The starting design was a 66-residue minibinder that rested two of its helices against strands and loops of the glycine cleavage system H protein. The structures and outcomes reported here were computed, and remain plausible but untested predictions.

Target sequence: MKKYTKTHEWIDTDSGLVGITNHAQEELGDIVYVDLPEVGKEVKKGEVLLSIESVKAASDIYAPVSGKIVEVNSELDASPELVNEDAEGKGWLVKIEISNSDELNELLTEEEYKNFLESEGA

Starting design: QAYSRRMARLSPEERRRLRREIRPELDAHMERVERRFAREGLGPLTVRQRRDYYGEFYDQVVEAQQ

Here is the predicted structure of the unmutated complex.
Amino acid sequence: MKKYTKTHEWIDTDSGLVGITNHAQEELGDIVYVDLPEVGKEVKKGEVLLSIESVKAASDIYAPVSGKIVEVNSELDASPELVNEDAEGKGWLVKIEISNSDELNELLTEEEYKNFLESEGA
Amino acid sequence: QAYSRRMARLSPEERRRLRREIRPELDAHMERVERRFAREGLGPLTVRQRRDYYGEFYDQVVEAQQ
């Protein structure tokens, strides 16, 4: 299942895949470049995971949990538009080997994230 | 594959900082490119064309800092 951050990242708790939400890609507009991190990099929850450049801005993407990056979506080098087309599926960014599973309990469920979006945007 | 060879030689933190510092200049540059395209009867830039211009701009910025 997916868990969400207030900075608009998702993590699939079964696979360790991480990306940005559909809401985030709508706000960013067309993605021009994804500055993917090195495989093997270790991150702490809330640390900058990578950066994305869009037609509107350069934006940081934050690690939803602590762990080690074990895979990156190299298709995004040639096809960054996958993030716009399928942000929560084929547009995944990295795979994290989660080092502290208790941190997942701090993240939002899908319903909590939708409520969060309503409280911010409406 | 890095869209800017000179950016690729910087550390991730240096690339992140530079992107934030130079973004207003990049936006101004891209606005000029878009106006030129319009005057010449060309369609709007594609995302791929934007990536190419972005990479070239960053290469020039990093080169000037050396």

The binder's second helix presented a row of arginines to an acidic surface. R15 formed a salt bridge with target D35, R19 with D35 and E53, and R16 and R20 with D60, while R23 hydrogen-bonded to the target backbone at S54, V55 and A57. From the third helix, V47, R50, R51 and Y54 covered target D30, V32 and V55. Y58 of that helix and Y3 of the N-terminal loop each hydrogen-bonded to target E53.

## Design 1: P44E and R50Y

Binder P44 lay in a loop with no lasting target contact, and R50 leaned on target V55. With P44E and R50Y, the design ranked higher and became the parent sequence. E44 stayed clear of the target, Y50 kept the contact with V55, and binder V47 now reached target V32. An aromatic ring may cover a valine better than a charged chain does, although neither edit was tried alone.

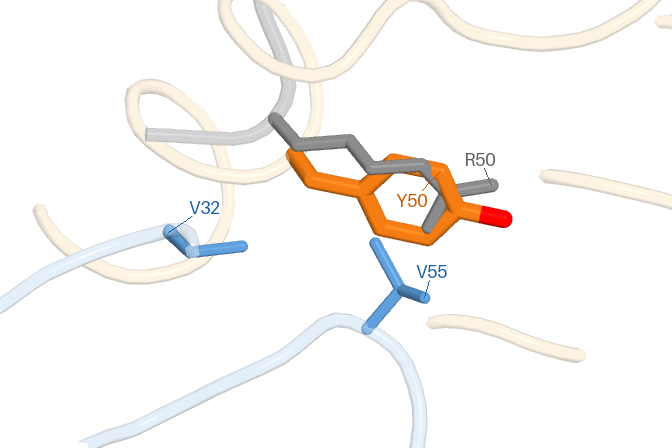
R50Y beside target V32 and V55, with the old side chain in gray, the new one in orange and target residues in blue. These views use one predicted model apiece and draw its polar contacts as dashes; the text goes by what most predictions agree on, which may be fewer bonds.

## Design 2: Q1N

Q1N shortened the binder's first residue, which had no regular partner on the target. Predicted binding was sharply reduced. N1 brushed target Y33 and D77, and binder V47 lost its contact with V32. These small shifts did not readily explain so large a loss.

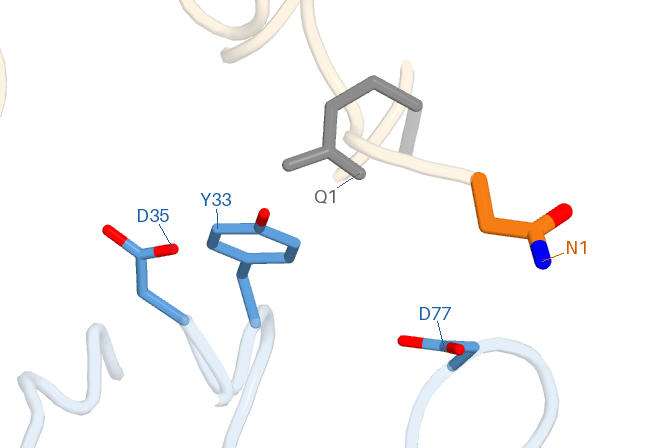
Q1N with target Y33, D35 and D77.

## Design 3: R19V

Binder R19 lay against target D35 and E53 and formed salt bridges with both. Replacing it through R19V made the design rank far lower, and no reliable bound arrangement emerged. Valine is short and uncharged, so it probably left those carboxylates without an important partner.

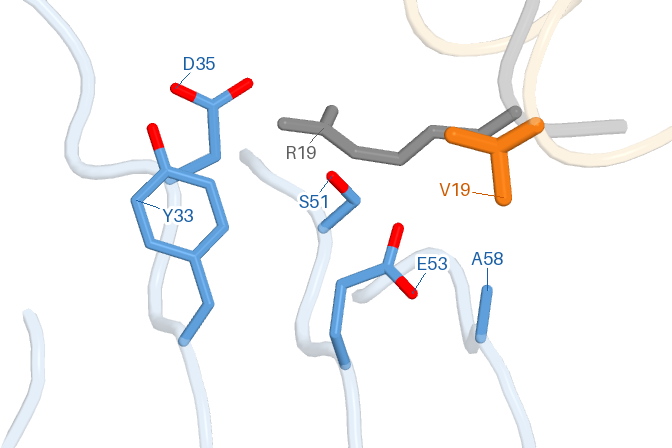
R19V with target Y33, D35, S51, E53 and A58.

## Design 4: Q1M and Y3H

Q1M changed the unengaged first residue, and Y3H replaced a tyrosine that rested on target Y33 and hydrogen-bonded to E53. The pair was predicted to weaken binding greatly. The binder could not be placed with confidence. Histidine may be too short to span both target residues, but a contribution from Q1M could not be excluded.

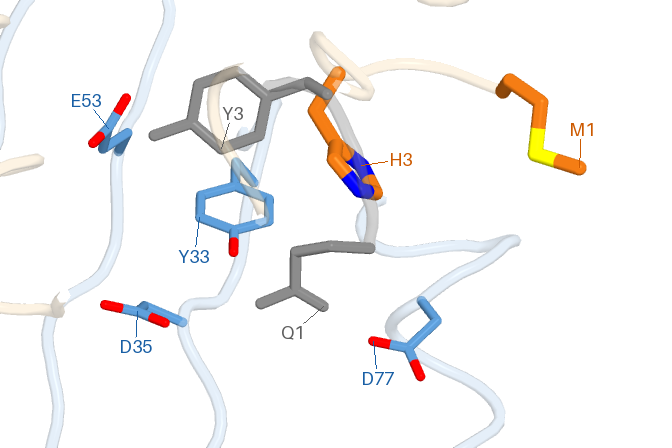
Y3H and Q1M with target Y33, D35, E53 and D77.

## Design 5: R19L and R51M

R19L removed the arginine paired with target D35 and E53, and R51M removed one that touched target V32 and hydrogen-bonded to the D77 backbone. This design ranked far below the parent sequence, and its placement was uncertain. Leucine and methionine keep some nonpolar bulk but offer neither charge nor side-chain hydrogen-bond donors. Judging from R19V, the loss of R19 might have been enough.

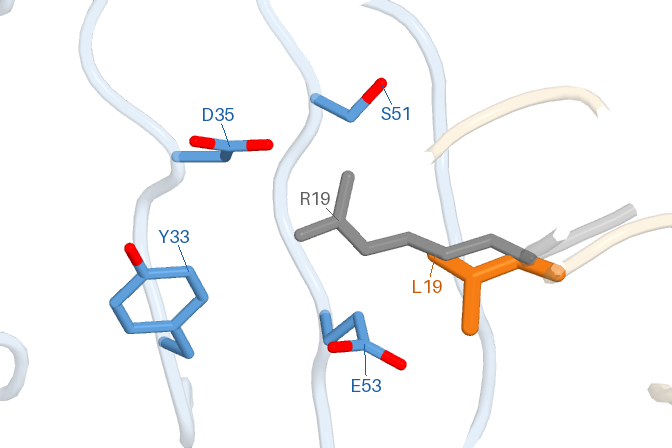
R19L, laid onto the parent's pose, with target Y33, D35, S51 and E53.

## Design 6: D27E and H29Y

Neither D27 nor H29, in the binder's second helix, touched the target consistently. Predicted binding was improved by D27E and H29Y, and both edits entered the parent sequence. E27 grazed target K56, Y29 remained out of contact, and binder Y3 now also pressed against E53. The longer glutamate may have brought its charge nearer the lysine, though the contact was slight and the edits were not separated.

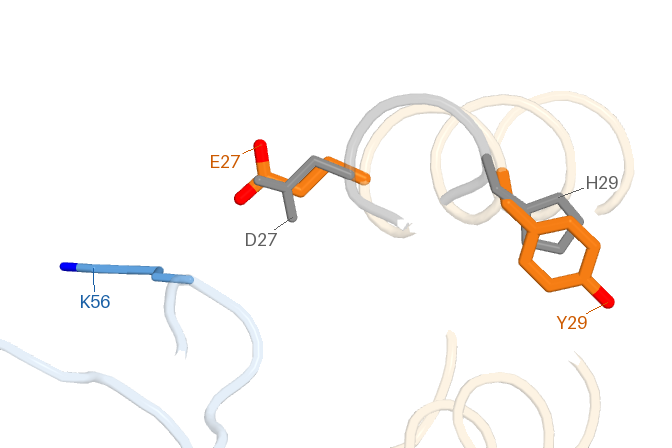
D27E and H29Y with target K56.

## Design 7: Y3W and R23M

Y3W enlarged the ring that met target Y33 and E53. R23M replaced an arginine that, in this parent, formed a salt bridge with E53, hydrogen-bonded to the S54 and V55 backbone and lay against A57. Together they greatly reduced predicted binding, leaving no dependable model of the complex. Methionine cannot donate hydrogen bonds to backbone carbonyls through its side chain, and tryptophan lacks the tyrosine hydroxyl, so both edits may have contributed.

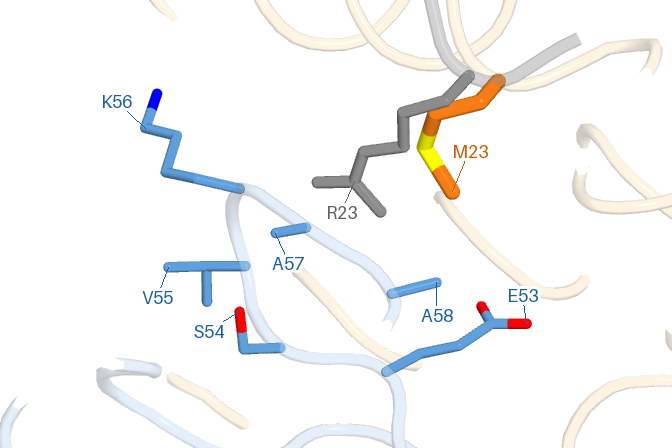
R23M with the target stretch from E53 to A58.

## Design 8: R16E and Y50A

Binder R16 touched target V48 and paired with D60, while Y50 covered target V55. The design carrying R16E and Y50A ranked much lower. Its position on the target was unresolved. A glutamate facing D60 would be expected to repel it, and alanine would leave V55 more exposed; either effect could have been responsible.

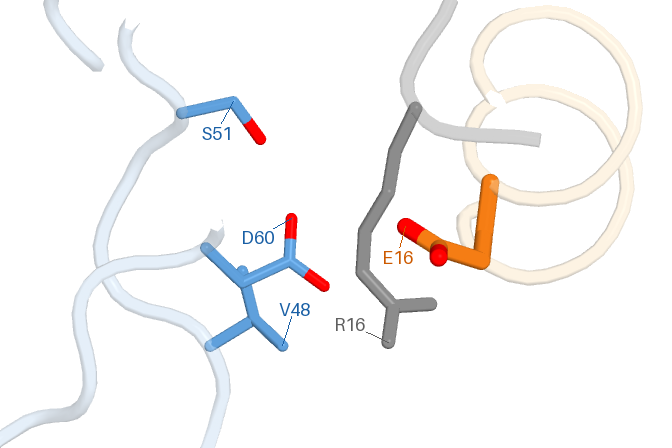
R16E, superimposed on the parent's pose, with target V48, S51 and D60.

## Design 9: E27W

E27W put a large aromatic side chain where glutamate had just reached target K56. The edit was predicted to weaken binding. W27 made fuller contact with K56, but binder R23 lost its hydrogen bond to the V55 backbone. The extra packing apparently did not repay the loss of that bond and of a negative charge near the lysine.

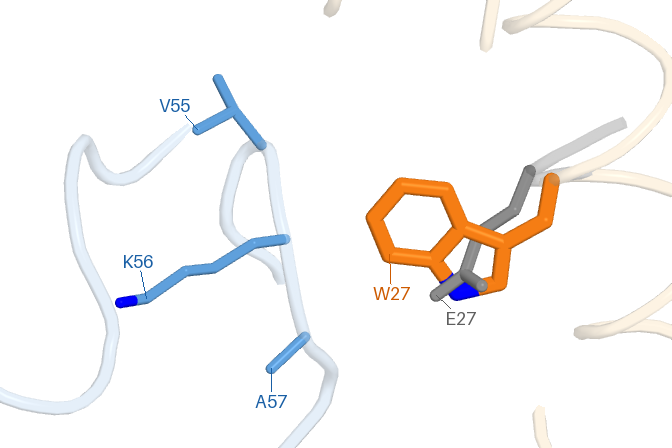
E27W with target V55, K56 and A57.

## Design 10: R16N

R16N exchanged the arginine on target V48 and D60 for a short, neutral amide. Predicted binding was essentially unchanged, and the parent sequence was kept. N16 made only glancing contacts with target D35, V48, S51 and D60, while binder R20 took up a salt bridge with D60 that it lacked in this parent. That neighbor, one helical turn away, probably compensated.

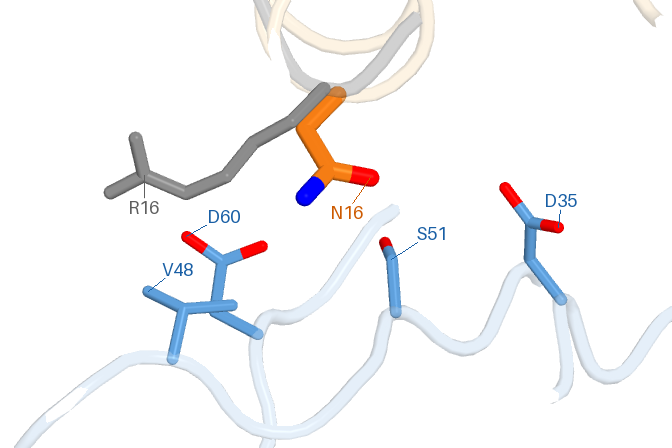
R16N with target D35, V48, S51 and D60.

## Design 11: R19D and Y54V

R19D reversed the charge facing target D35 and E53. Y54V removed a ring that lay on target V32 and E53 and hydrogen-bonded to the S54 backbone. The result ranked far lower, with no convincing bound arrangement. Aspartate probably repelled the acidic patch, and valine could not supply the tyrosine's reach or hydroxyl, but their shares of the loss were unknown.

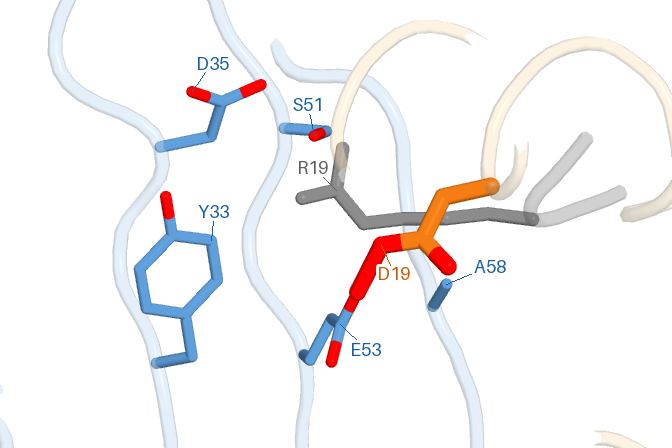
R19D with target Y33, D35, S51, E53 and A58.

## Design 12: A2N and Y54R

Binder A2 only skimmed target Y33, whereas Y54 engaged V32, E53 and the S54 backbone. A large reduction in predicted binding followed A2N and Y54R, and the new contacts could not be established. Although arginine complements E53 in charge, its flexible chain may have been a poor substitute for a flat ring on V32. A2N could also have played a part.

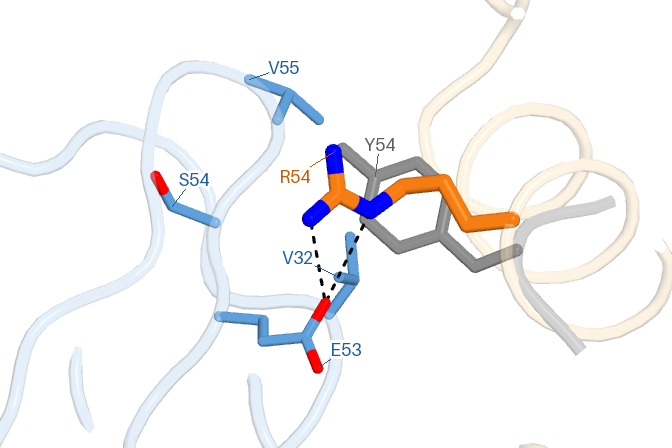
Y54R with target V32, E53, S54 and V55.

## Design 13: Y3L and R23L

Y3L and R23L placed leucines at two positions that had made polar contacts with target E53, with Y3 also touching Y33 and R23 holding the S54 and V55 backbone. The design fell far below its parent in rank and had no well-defined pose. Leucine's side chain forms neither hydrogen bonds nor salt bridges, so the polar network around E53 was probably disrupted.

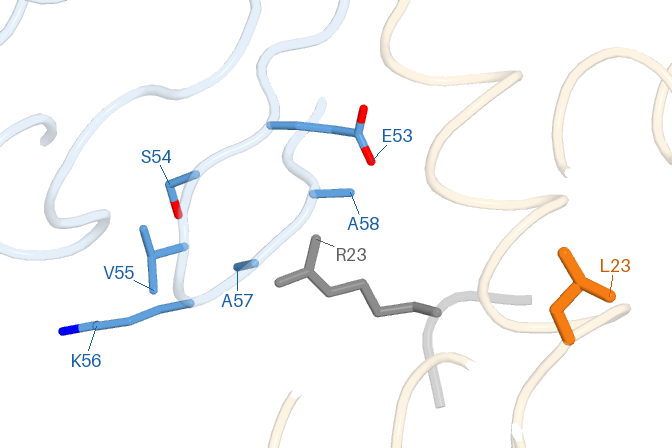
R23L, overlaid on the parent's pose, with target residues E53 through A58.

## Design 14: Y50L and R51L

In the third helix, Y50 rested on target V55, and R51 met V32 and the D77 backbone. Y50L and R51L were predicted to weaken binding severely. L50 contacted target V32 instead, and L51 contacted Y33. Binder V47 lost D30 and V32, and Y3 no longer packed against E53, although R20 gained a salt bridge with D60. The leucines appeared to have reseated the helix at the expense of its former contacts.

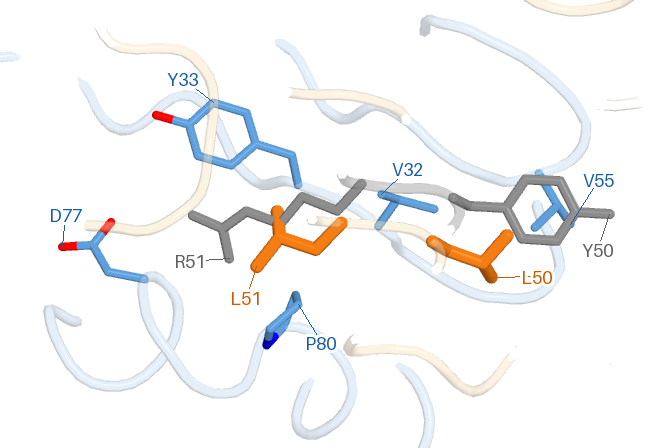
R51L and Y50L with target V32, Y33, V55, D77 and P80.

## Design 15: Y3W

Y3W, this time alone, replaced the tyrosine that touched target Y33 and both packed against and hydrogen-bonded to E53. The design ranked lower. W3 still lay on Y33 but no longer engaged E53, which suggested that tyrosine served here through its hydroxyl as well as its ring. The loss was milder than in design 7, implying that R23M had added to the damage there.

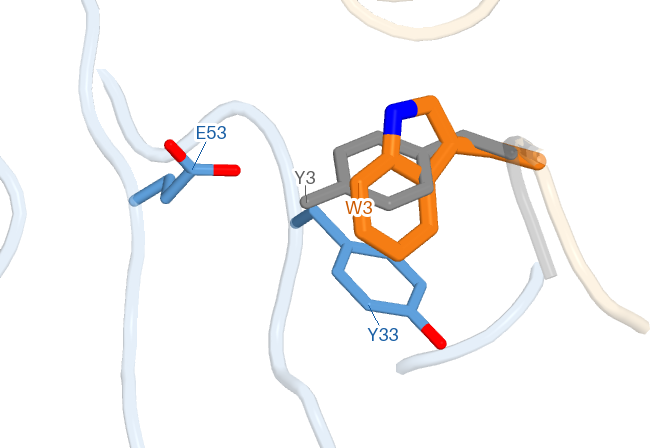
Y3W with target Y33 and E53.

## Design 16: A2P

A2P introduced proline into the N-terminal loop, where alanine had lightly touched target Y33. Predicted binding was improved, and the edit joined the parent sequence. P2 touched Y33 just as lightly, so the contacts did not explain the gain. Proline restricts the backbone and may have steadied the neighboring Y3.

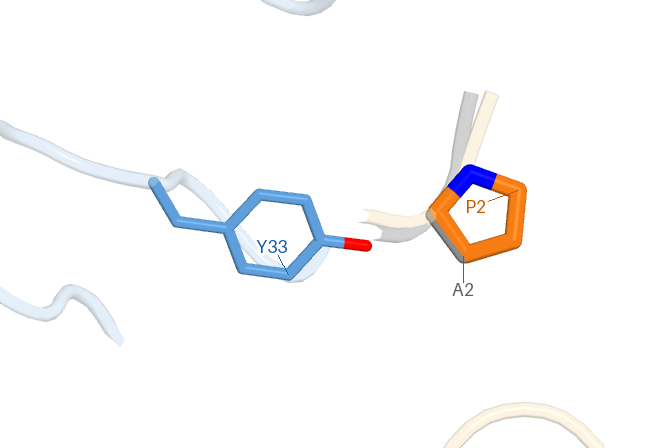
A2P with target Y33.

## Design 17: R23G and V47L

R23G removed the side chain that engaged target E53, S54, V55 and A57, and V47L enlarged the residue against target D30 and V32. This combination ranked far lower, and no trustworthy pose was found. Glycine gives up all of the arginine's side-chain contacts and tends to destabilize helices, which offered a likely explanation, though crowding by L47 was also possible.

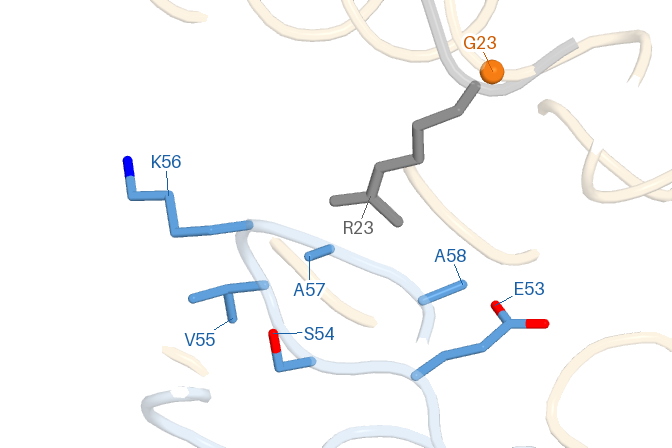
R23G with the target segment from E53 to A58.

## The final design and what the target favored

Design 16 was the best overall. It carried A2P, D27E, H29Y, P44E and R50Y, ranked far higher than the starting design, and had a confidently predicted interface.

Final design: QPYSRRMARLSPEERRRLRREIRPELEAYMERVERRFAREGLGELTVRQYRDYYGEFYDQVVEAQQ

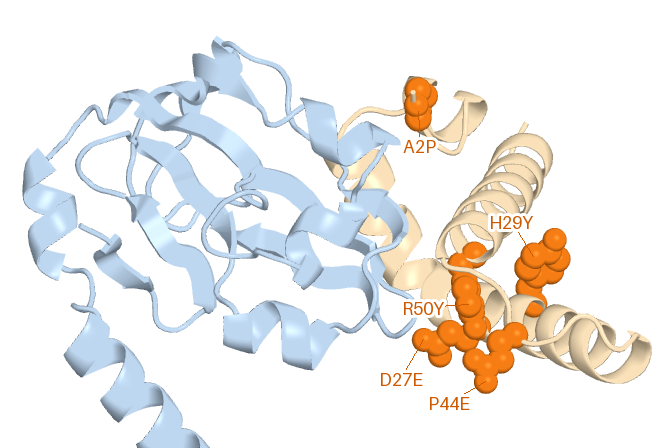
The final complex, with the target in pale blue, the binder in pale orange and the side chains that differ from the start as orange spheres.

The predictions favored long, positively charged side chains opposite the target's acidic strands and loops. The clearest case was binder R19, bridging target D35 and E53. R23, which tied E53 to the S54 and V55 backbone, also appeared important, although it was only changed alongside other residues. The site at target D60 was more forgiving: binder position 16 accepted asparagine when R20 supplied the salt bridge.

Around these charges, the favored designs used tyrosines, with Y3 spanning target Y33 and E53, Y54 covering V32 and bonding to the S54 backbone, and Y50 lying on V55. Of these, only Y3 was tested alone, and Y58, another partner of E53, was never varied. Binder V47 and R51 completed the cover over target V32. Gains came from edits that left the polar center intact, including proline at position 2 and a pair that placed glutamate near target K56.

The predictions argued against designs that put acids opposite target D35, E53 or D60, or that traded hydrogen-bonding arginines and tyrosines for aliphatic residues. They also disfavored asparagine at binder position 1, for unclear reasons, and tryptophan at positions 3 and 27, where added bulk came at the cost of a hydrogen bond.